# Substitutions in a minibinder against NuoE

A phenylalanine on one of the target's helices, surrounded by binder side chains, was the most distinctive residue of the site. The target was NuoE, a subunit of bacterial NADH-quinone oxidoreductase, and the binder was a 91-residue minibinder. All structures and binding effects described here were computed, not measured.

Target sequence: MDIETINRILEKFPDEPGNLMGILHEVQNHFRYLPEEELRYISKKRGVPITQIYSIATFYNRFSLKPKGKHLICVCMGTGCHVKGADKVLEEIERELDIGVGETTDDLRFTLEEVGCLGACSLAPAVCIDEEIHGPVGPKEVGKLLEKYQ

Starting binder sequence: QNIYSMMDKLGQMHLRINALQKASDSREVRELRRRLFRFRDRFERLMRREDAEAYREIRRMFEEFRREFLARLRELAEKYGVELDLEEIEQ

Predicted structure:
Amino acid sequence: MDIETINRILEKFPDEPGNLMGILHEVQNHFRYLPEEELRYISKKRGVPITQIYSIATFYNRFSLKPKGKHLICVCMGTGCHVKGADKVLEEIERELDIGVGETTDDLRFTLEEVGCLGACSLAPAVCIDEEIHGPVGPKEVGKLLEKYQ
Amino acid sequence: QNIYSMMDKLGQMHLRINALQKASDSREVRELRRRLFRFRDRFERLMRREDAEAYREIRRMFEEFRREFLARLRELAEKYGVELDLEEIEQ
């Protein structure tokens, strides 16, 4: 938990009705999501039930309870790509980044997703990063591919 | 203070309609909940403009919606025998 950042944010917003939203906005901007530990700390410091904070956080599309990475990796898992070893490519990406599908790296560099058929069977196995399609991608090429996205 | 206060009140409305739906899951309650989400989408769209005219329109829309939503929420809460604390939204 980054308590110094939260305390700086809290200093900007006096403990008054309605200032919770300004706090959550600043937290979202700084961390790119709303981390649970920080929200619980805010809950204790401002006397706001955690359920109220989560009701607000899940209500608005602008808030996220899960971190998103700077770069989005989508691995095509359509039938054509699967036959050509997309599962092995996915496994290697998971190993290289130490995350699973639906997760984000600790440094907030990558978010990993799997998708259905991309319609690019001639490029199988296909990996899309930030709307750039790469293929054919084998497990041995994963490391160099990821290095292109800082 | 007005935009963030309005956002907080909408979040409070969300909490109350969820509680009402849990106690009495009816078509009327679902419809009211859908109205809240539609208003949320309009609200967020106008917020993205970040200009004074957008904020005046948001304020006008919010006060009208708050009155209509609270009136309907009270009506349904009474109909289904559910007690809701609406003070934070009314302020």

In the starting model, target Phe59 lay against Leu10 and His14 of binder helix 1 and Leu36, Phe37 and Arg40 of helix 2. Binder Glu44 hydrogen-bonded to the adjoining target loop, Tyr60 to Arg62, while binder Tyr4 and Met7 met a separate target helix at Met21. Each candidate was compared with the parent sequence, meaning the best design up to that point.

(1) The first candidate combined Met7→Glu in helix 1 with Asp41→Asn in helix 2, and its predicted hold on the target was tighter. Glu7 kept methionine's contacts with target Met21 and Tyr60 and added a hydrogen bond to His25, whose ring can donate to a carboxylate. Binder Tyr4 also gained contact with His25, while binder Leu10 drew back from Phe59 and Tyr60. Position 41 only grazed target Asn61 before and after, so the new bond was a plausible cause, although neither substitution was tested alone. Both were carried forward.

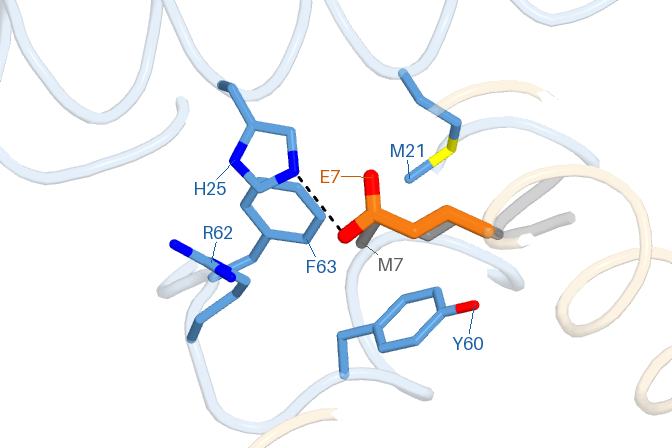
Met7→Glu near target Met21, His25 and Tyr60, with the old side chain gray, the new one orange and target residues blue. The close-ups each come from a single predicted structure, whose polar contacts are dashed; the text goes by what most predictions agree on, which may be fewer bonds.

(2) With Tyr4→Lys and Arg40→Gln included, the binder was predicted to fall far short of the parent sequence. Tyr4 had covered target Phe13, Met21, Gly22 and His25. Arg40 had lain along target Phe59 and Tyr60, hydrogen-bonding to the Phe59 backbone. The candidate could not be placed reliably, and either the lost ring or glutamine's shorter reach could have been responsible.

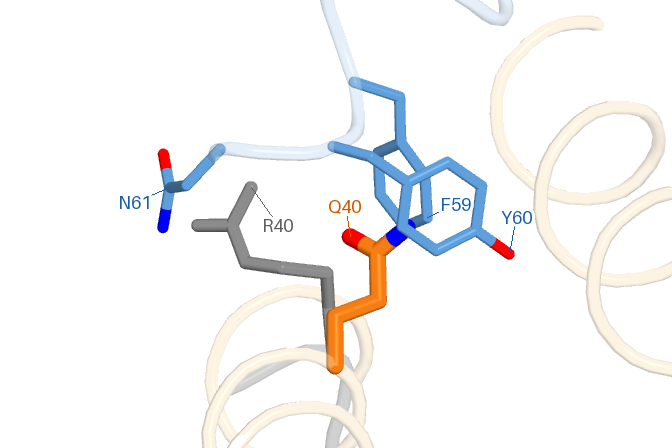
Arg40→Gln, overlaid on the parent pose, near target Phe59, Tyr60 and Asn61.

(3) As a result of His14→Ile and Glu44→His, computed affinity decreased sharply. His14 had rested on target Phe59, and Glu44 had hydrogen-bonded to the side chain of target Asn61 and the backbone of Asn61 and Arg62. No dependable complex emerged, but histidine probably could not match a carboxylate as an acceptor for this loop.

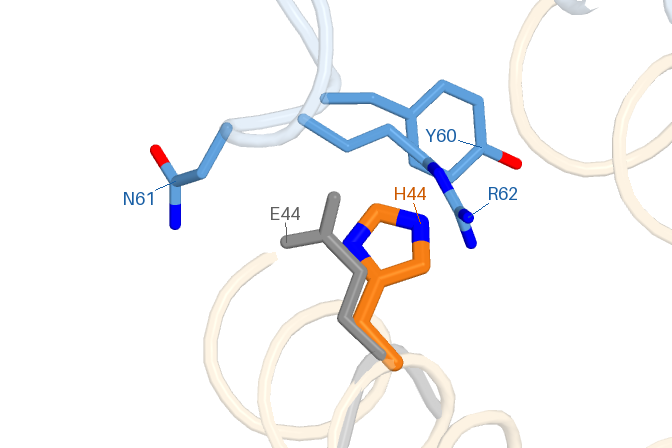
Glu44→His, overlaid on the parent pose, beside target Tyr60, Asn61 and Arg62.

(4) The substitution was Asp8→Val in helix 1, and the modelled hold was far looser. Aspartate had touched target Gly18, whereas valine's position was uncertain. That small contact did not explain the loss, though valine's β-branched shape is generally a poor fit for helices.

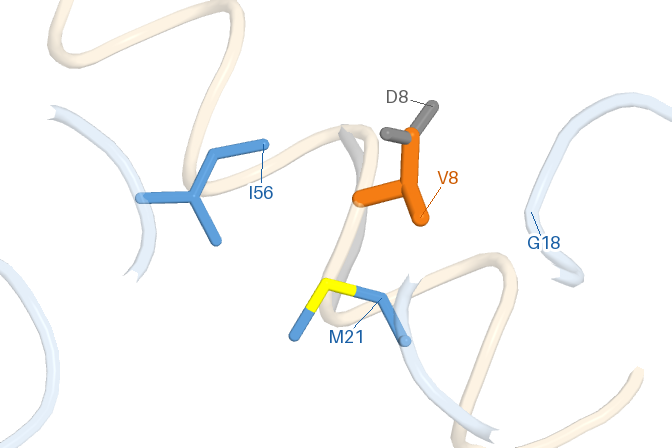
Asp8→Val, overlaid on the parent pose, facing target Gly18, Met21 and Ile56.

(5) Carrying Asp8→Ser and Leu36→Tyr, the binder was expected to bind much more weakly than the parent sequence. The original residues had contacted target Gly18 and Phe59, respectively, and the new contacts could not be assigned. Serine removed a charge and tyrosine may have crowded Phe59, but their effects were not separable.

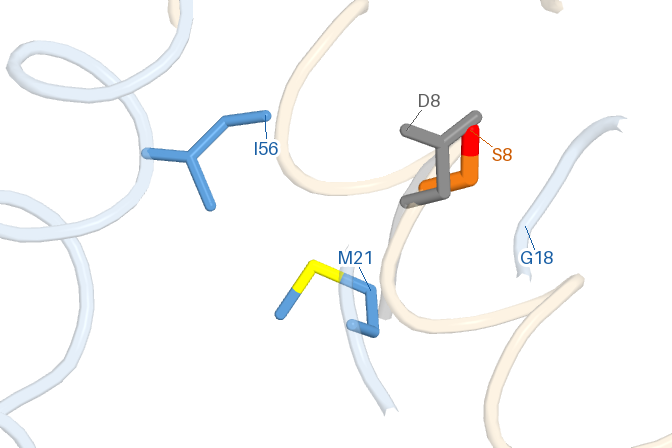
Asp8→Ser, overlaid on the parent pose, near target Gly18, Met21 and Ile56.

(6) Following Glu7→Phe and Glu44→Arg, predicted affinity fell steeply. This removed the carboxylates that had bonded to target His25 and to the loop at Asn61 and Arg62, and the binding geometry became uncertain. Neither replacement seemed able to stand in, since the phenylalanine side chain is nonpolar and that of arginine is a hydrogen-bond donor.

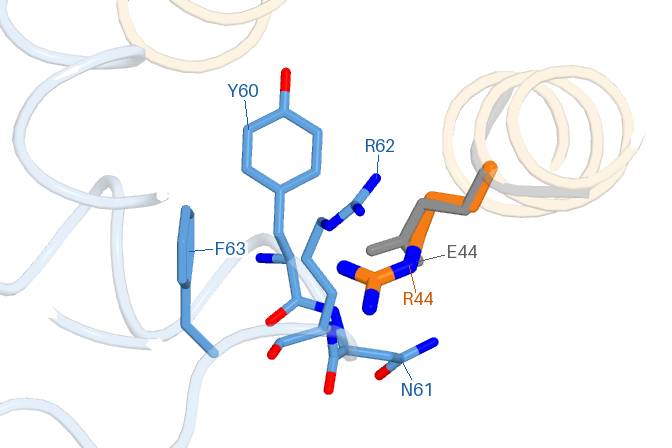
Glu44→Arg, overlaid on the parent pose, beside target Tyr60 through Phe63.

(7) Glu7→Leu was made alone, and the computed hold was much looser. Glutamate had lain against target Met21, His25 and Tyr60, while leucine gave no trustworthy arrangement. Like methionine and phenylalanine, leucine cannot accept a side-chain hydrogen bond from His25, which suggested that hydrophobic contact was not enough here.

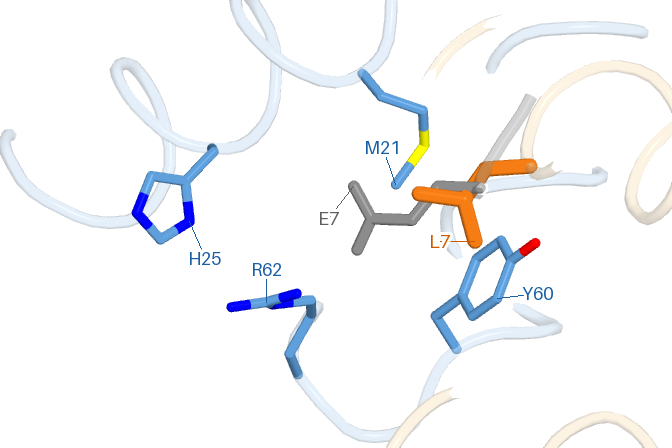
Glu7→Leu near target Met21, His25, Tyr60 and Arg62.

(8) With Ser5→Lys and His14→Arg in helix 1, the binder was predicted to trail the parent sequence by a wide margin. Ser5 had only brushed target Gly18, and His14 had met Phe59. The candidate's contacts remained unresolved. Long cationic side chains may have fitted poorly, but neither could be singled out.

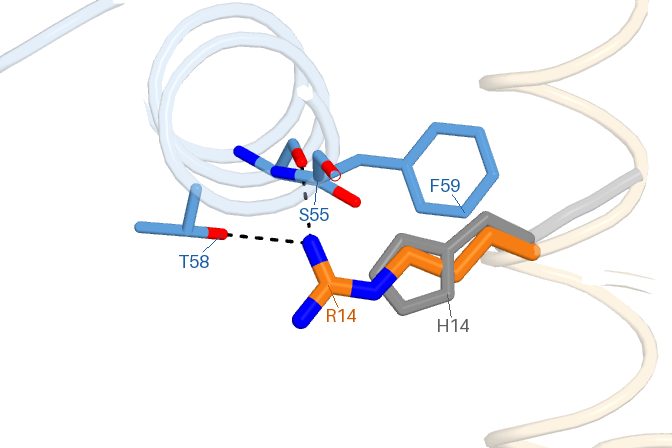
His14→Arg near target Ser55, Thr58 and Phe59.

(9) Leu10→Val and Glu44→Leu together caused a large drop in modelled affinity. Leu10 had been at the fringe of target Phe59 and Tyr60, whereas Glu44 had been bonded to the target loop. With no reliable structure to inspect, the loss of those bonds was the likelier, though unproven, explanation.

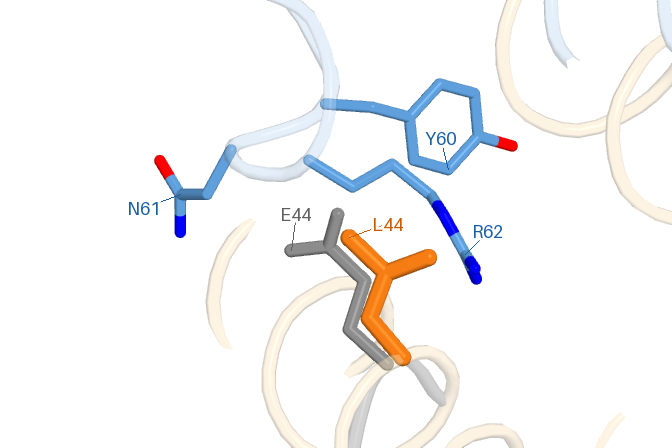
Glu44→Leu, overlaid on the parent pose, beside target Tyr60, Asn61 and Arg62.

(10) The substitutions were Tyr4→Leu and Leu15→Tyr, both in helix 1, and the predicted hold was looser. Leu4 kept contact with target Gly22 but lost Phe13, Met21 and His25. Tyr15 retained target Gln52 and Ser55 and added a hydrogen bond to Thr51. Binder Glu7 also lost its packing against His25, as did Glu44 against Tyr60 and Asn61. The new bond apparently could not offset these losses.

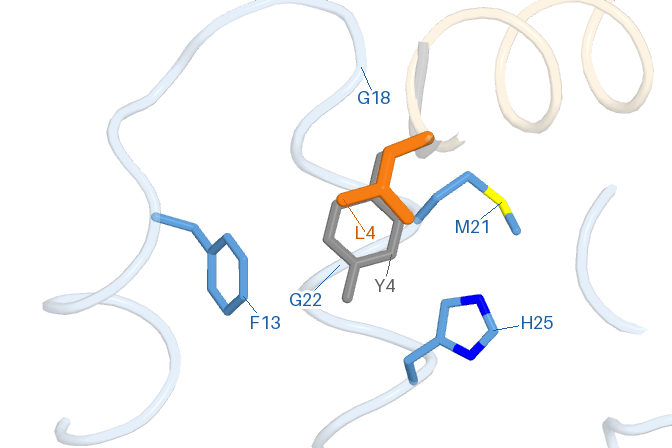
Tyr4→Leu near target Phe13, Met21, Gly22 and His25.

(11) With Asp8→Trp included, the binder was predicted to bind far more tightly than the parent sequence. Aspartate had reached only target Gly18, but tryptophan spread across Pro17, Gly18, Leu20, Met21 and Ile56, bridging two target helices. Its broad indole ring probably buried a nonpolar patch that aspartate, valine and serine were too small to cover. This candidate became the parent sequence.

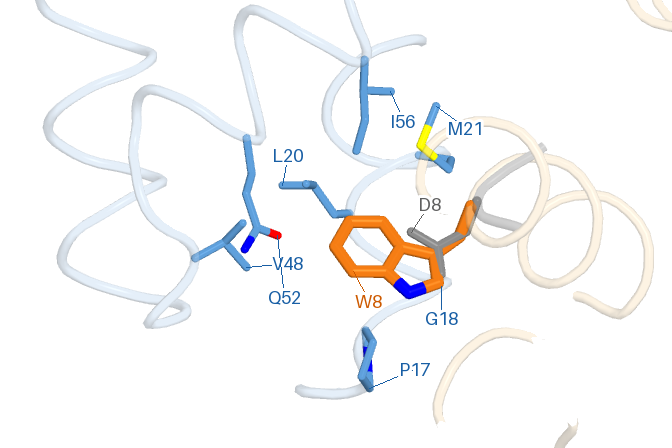
Asp8→Trp facing target Pro17, Gly18, Leu20, Met21 and Ile56.

(12) As a result of Gln12→Trp, one turn further along helix 1, computed affinity decreased. Glutamine had skimmed target Gln52 and Ile56. Tryptophan settled against Gln52, while binder Leu15 lost its contact with that residue. The added bulk seemed to compete with a neighbor for polar surface.

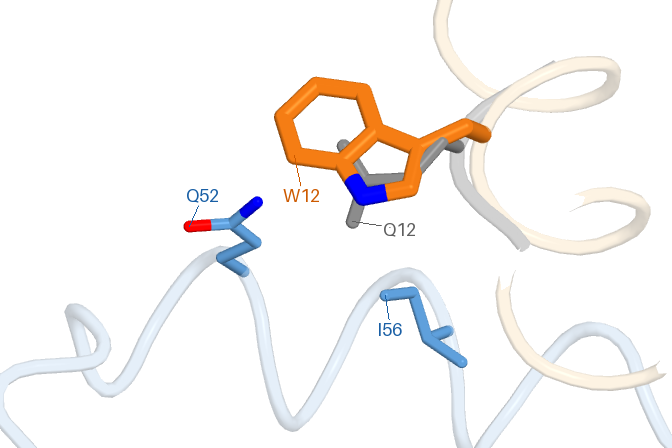
Gln12→Trp near target Gln52 and Ile56.

(13) His14→Ile was paired with Glu44→Gln, and the modelled hold was far looser. The original residues had engaged target Phe59 and the adjoining loop, and no credible placement was found for the candidate. Glutamine preserves glutamate's size but not its charge, so the carboxylate may have mattered. However, His14→Ile was also present in candidate 3 and could have contributed to both losses.

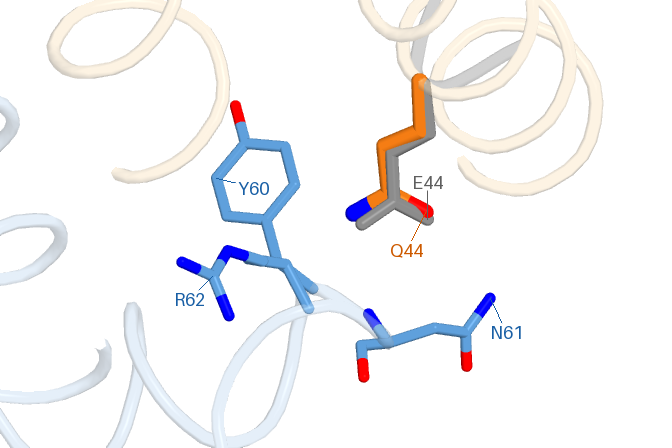
Glu44→Gln, overlaid on the parent pose, beside target Tyr60, Asn61 and Arg62.

(14) Bearing Glu7→Leu and, in helix 2, Met47→Gln, the binder was expected to underperform the parent sequence greatly. Leu7 kept target Met21 and Tyr60, including the hydrogen bond from its own backbone to Tyr60, but lost His25. Gln47 exchanged methionine's contact with His25 for a hydrogen bond to target Arg62, and binder Tyr4 also left His25. This agreed with candidate 7 in suggesting that the histidine needed a partner.

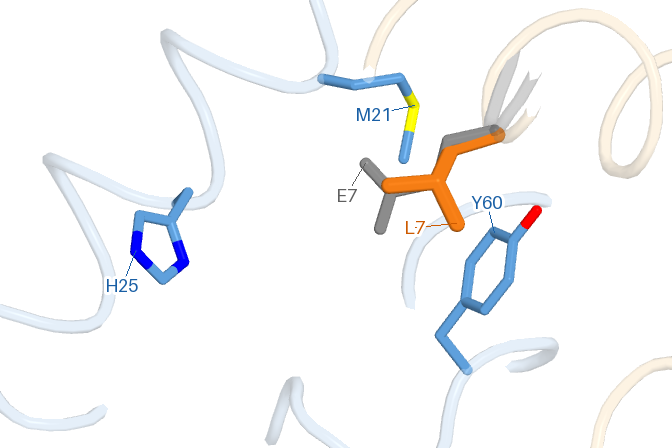
Glu7→Leu near target Met21, His25 and Tyr60.

(15) After Trp8→Leu and Leu36→Met, predicted affinity dropped sharply. Leu8 retained target Pro17 and Met21 but lost Gly18, Leu20 and Ile56, while Met36 still met Phe59. Elsewhere, binder Glu7 gained a salt bridge to target Arg62 and His14 gained hydrogen bonds to target Ser55, but Tyr4 and Leu15 parted from target Phe13 and Gln52, respectively. Reduced coverage of the nonpolar patch was the likelier cause, although a cost from Met36 could not be excluded.

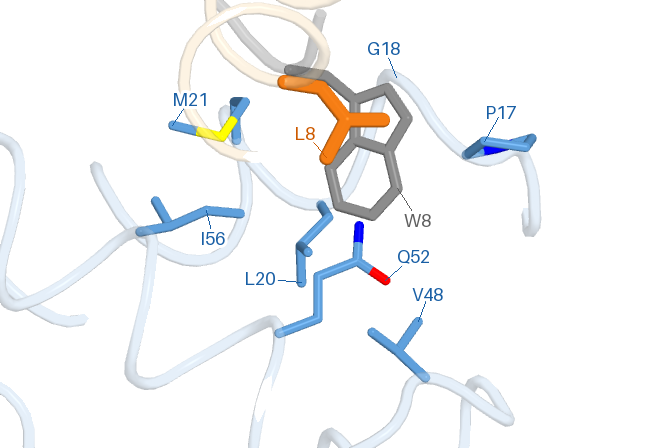
Trp8→Leu facing target Pro17, Gly18, Leu20, Met21 and Ile56.

The best design overall was candidate 11, which carried Met7→Glu, Asp8→Trp and Asp41→Asn. It was predicted to bind far better than the starting sequence, and its interface was modelled with confidence.

Final binder sequence: QNIYSMEWKLGQMHLRINALQKASDSREVRELRRRLFRFRNRFERLMRREDAEAYREIRRMFEEFRREFLARLRELAEKYGVELDLEEIEQ

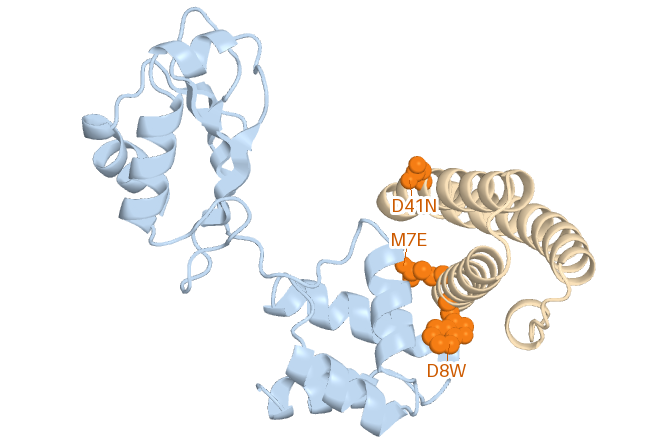
The final complex, with the target pale blue, the binder pale orange and side chains that differ from the start as orange spheres.

On binder helix 1, the predictions favored a large aromatic side chain at position 8, spanning target Pro17 to Ile56, and a hydrogen-bond acceptor such as glutamate at position 7 for target His25. Single substitutions supported both preferences. Paired substitutions, which were less conclusive, favored aromatic Tyr4 over target Met21 and His25 and the Glu44 carboxylate against the target loop. They also favored keeping binder His14, Leu36 and Arg40 around target Phe59. The predictions weighed against nonpolar residues at position 7, small or aliphatic residues at position 8, tryptophan at position 12, and new polar bonds gained at the expense of existing packing.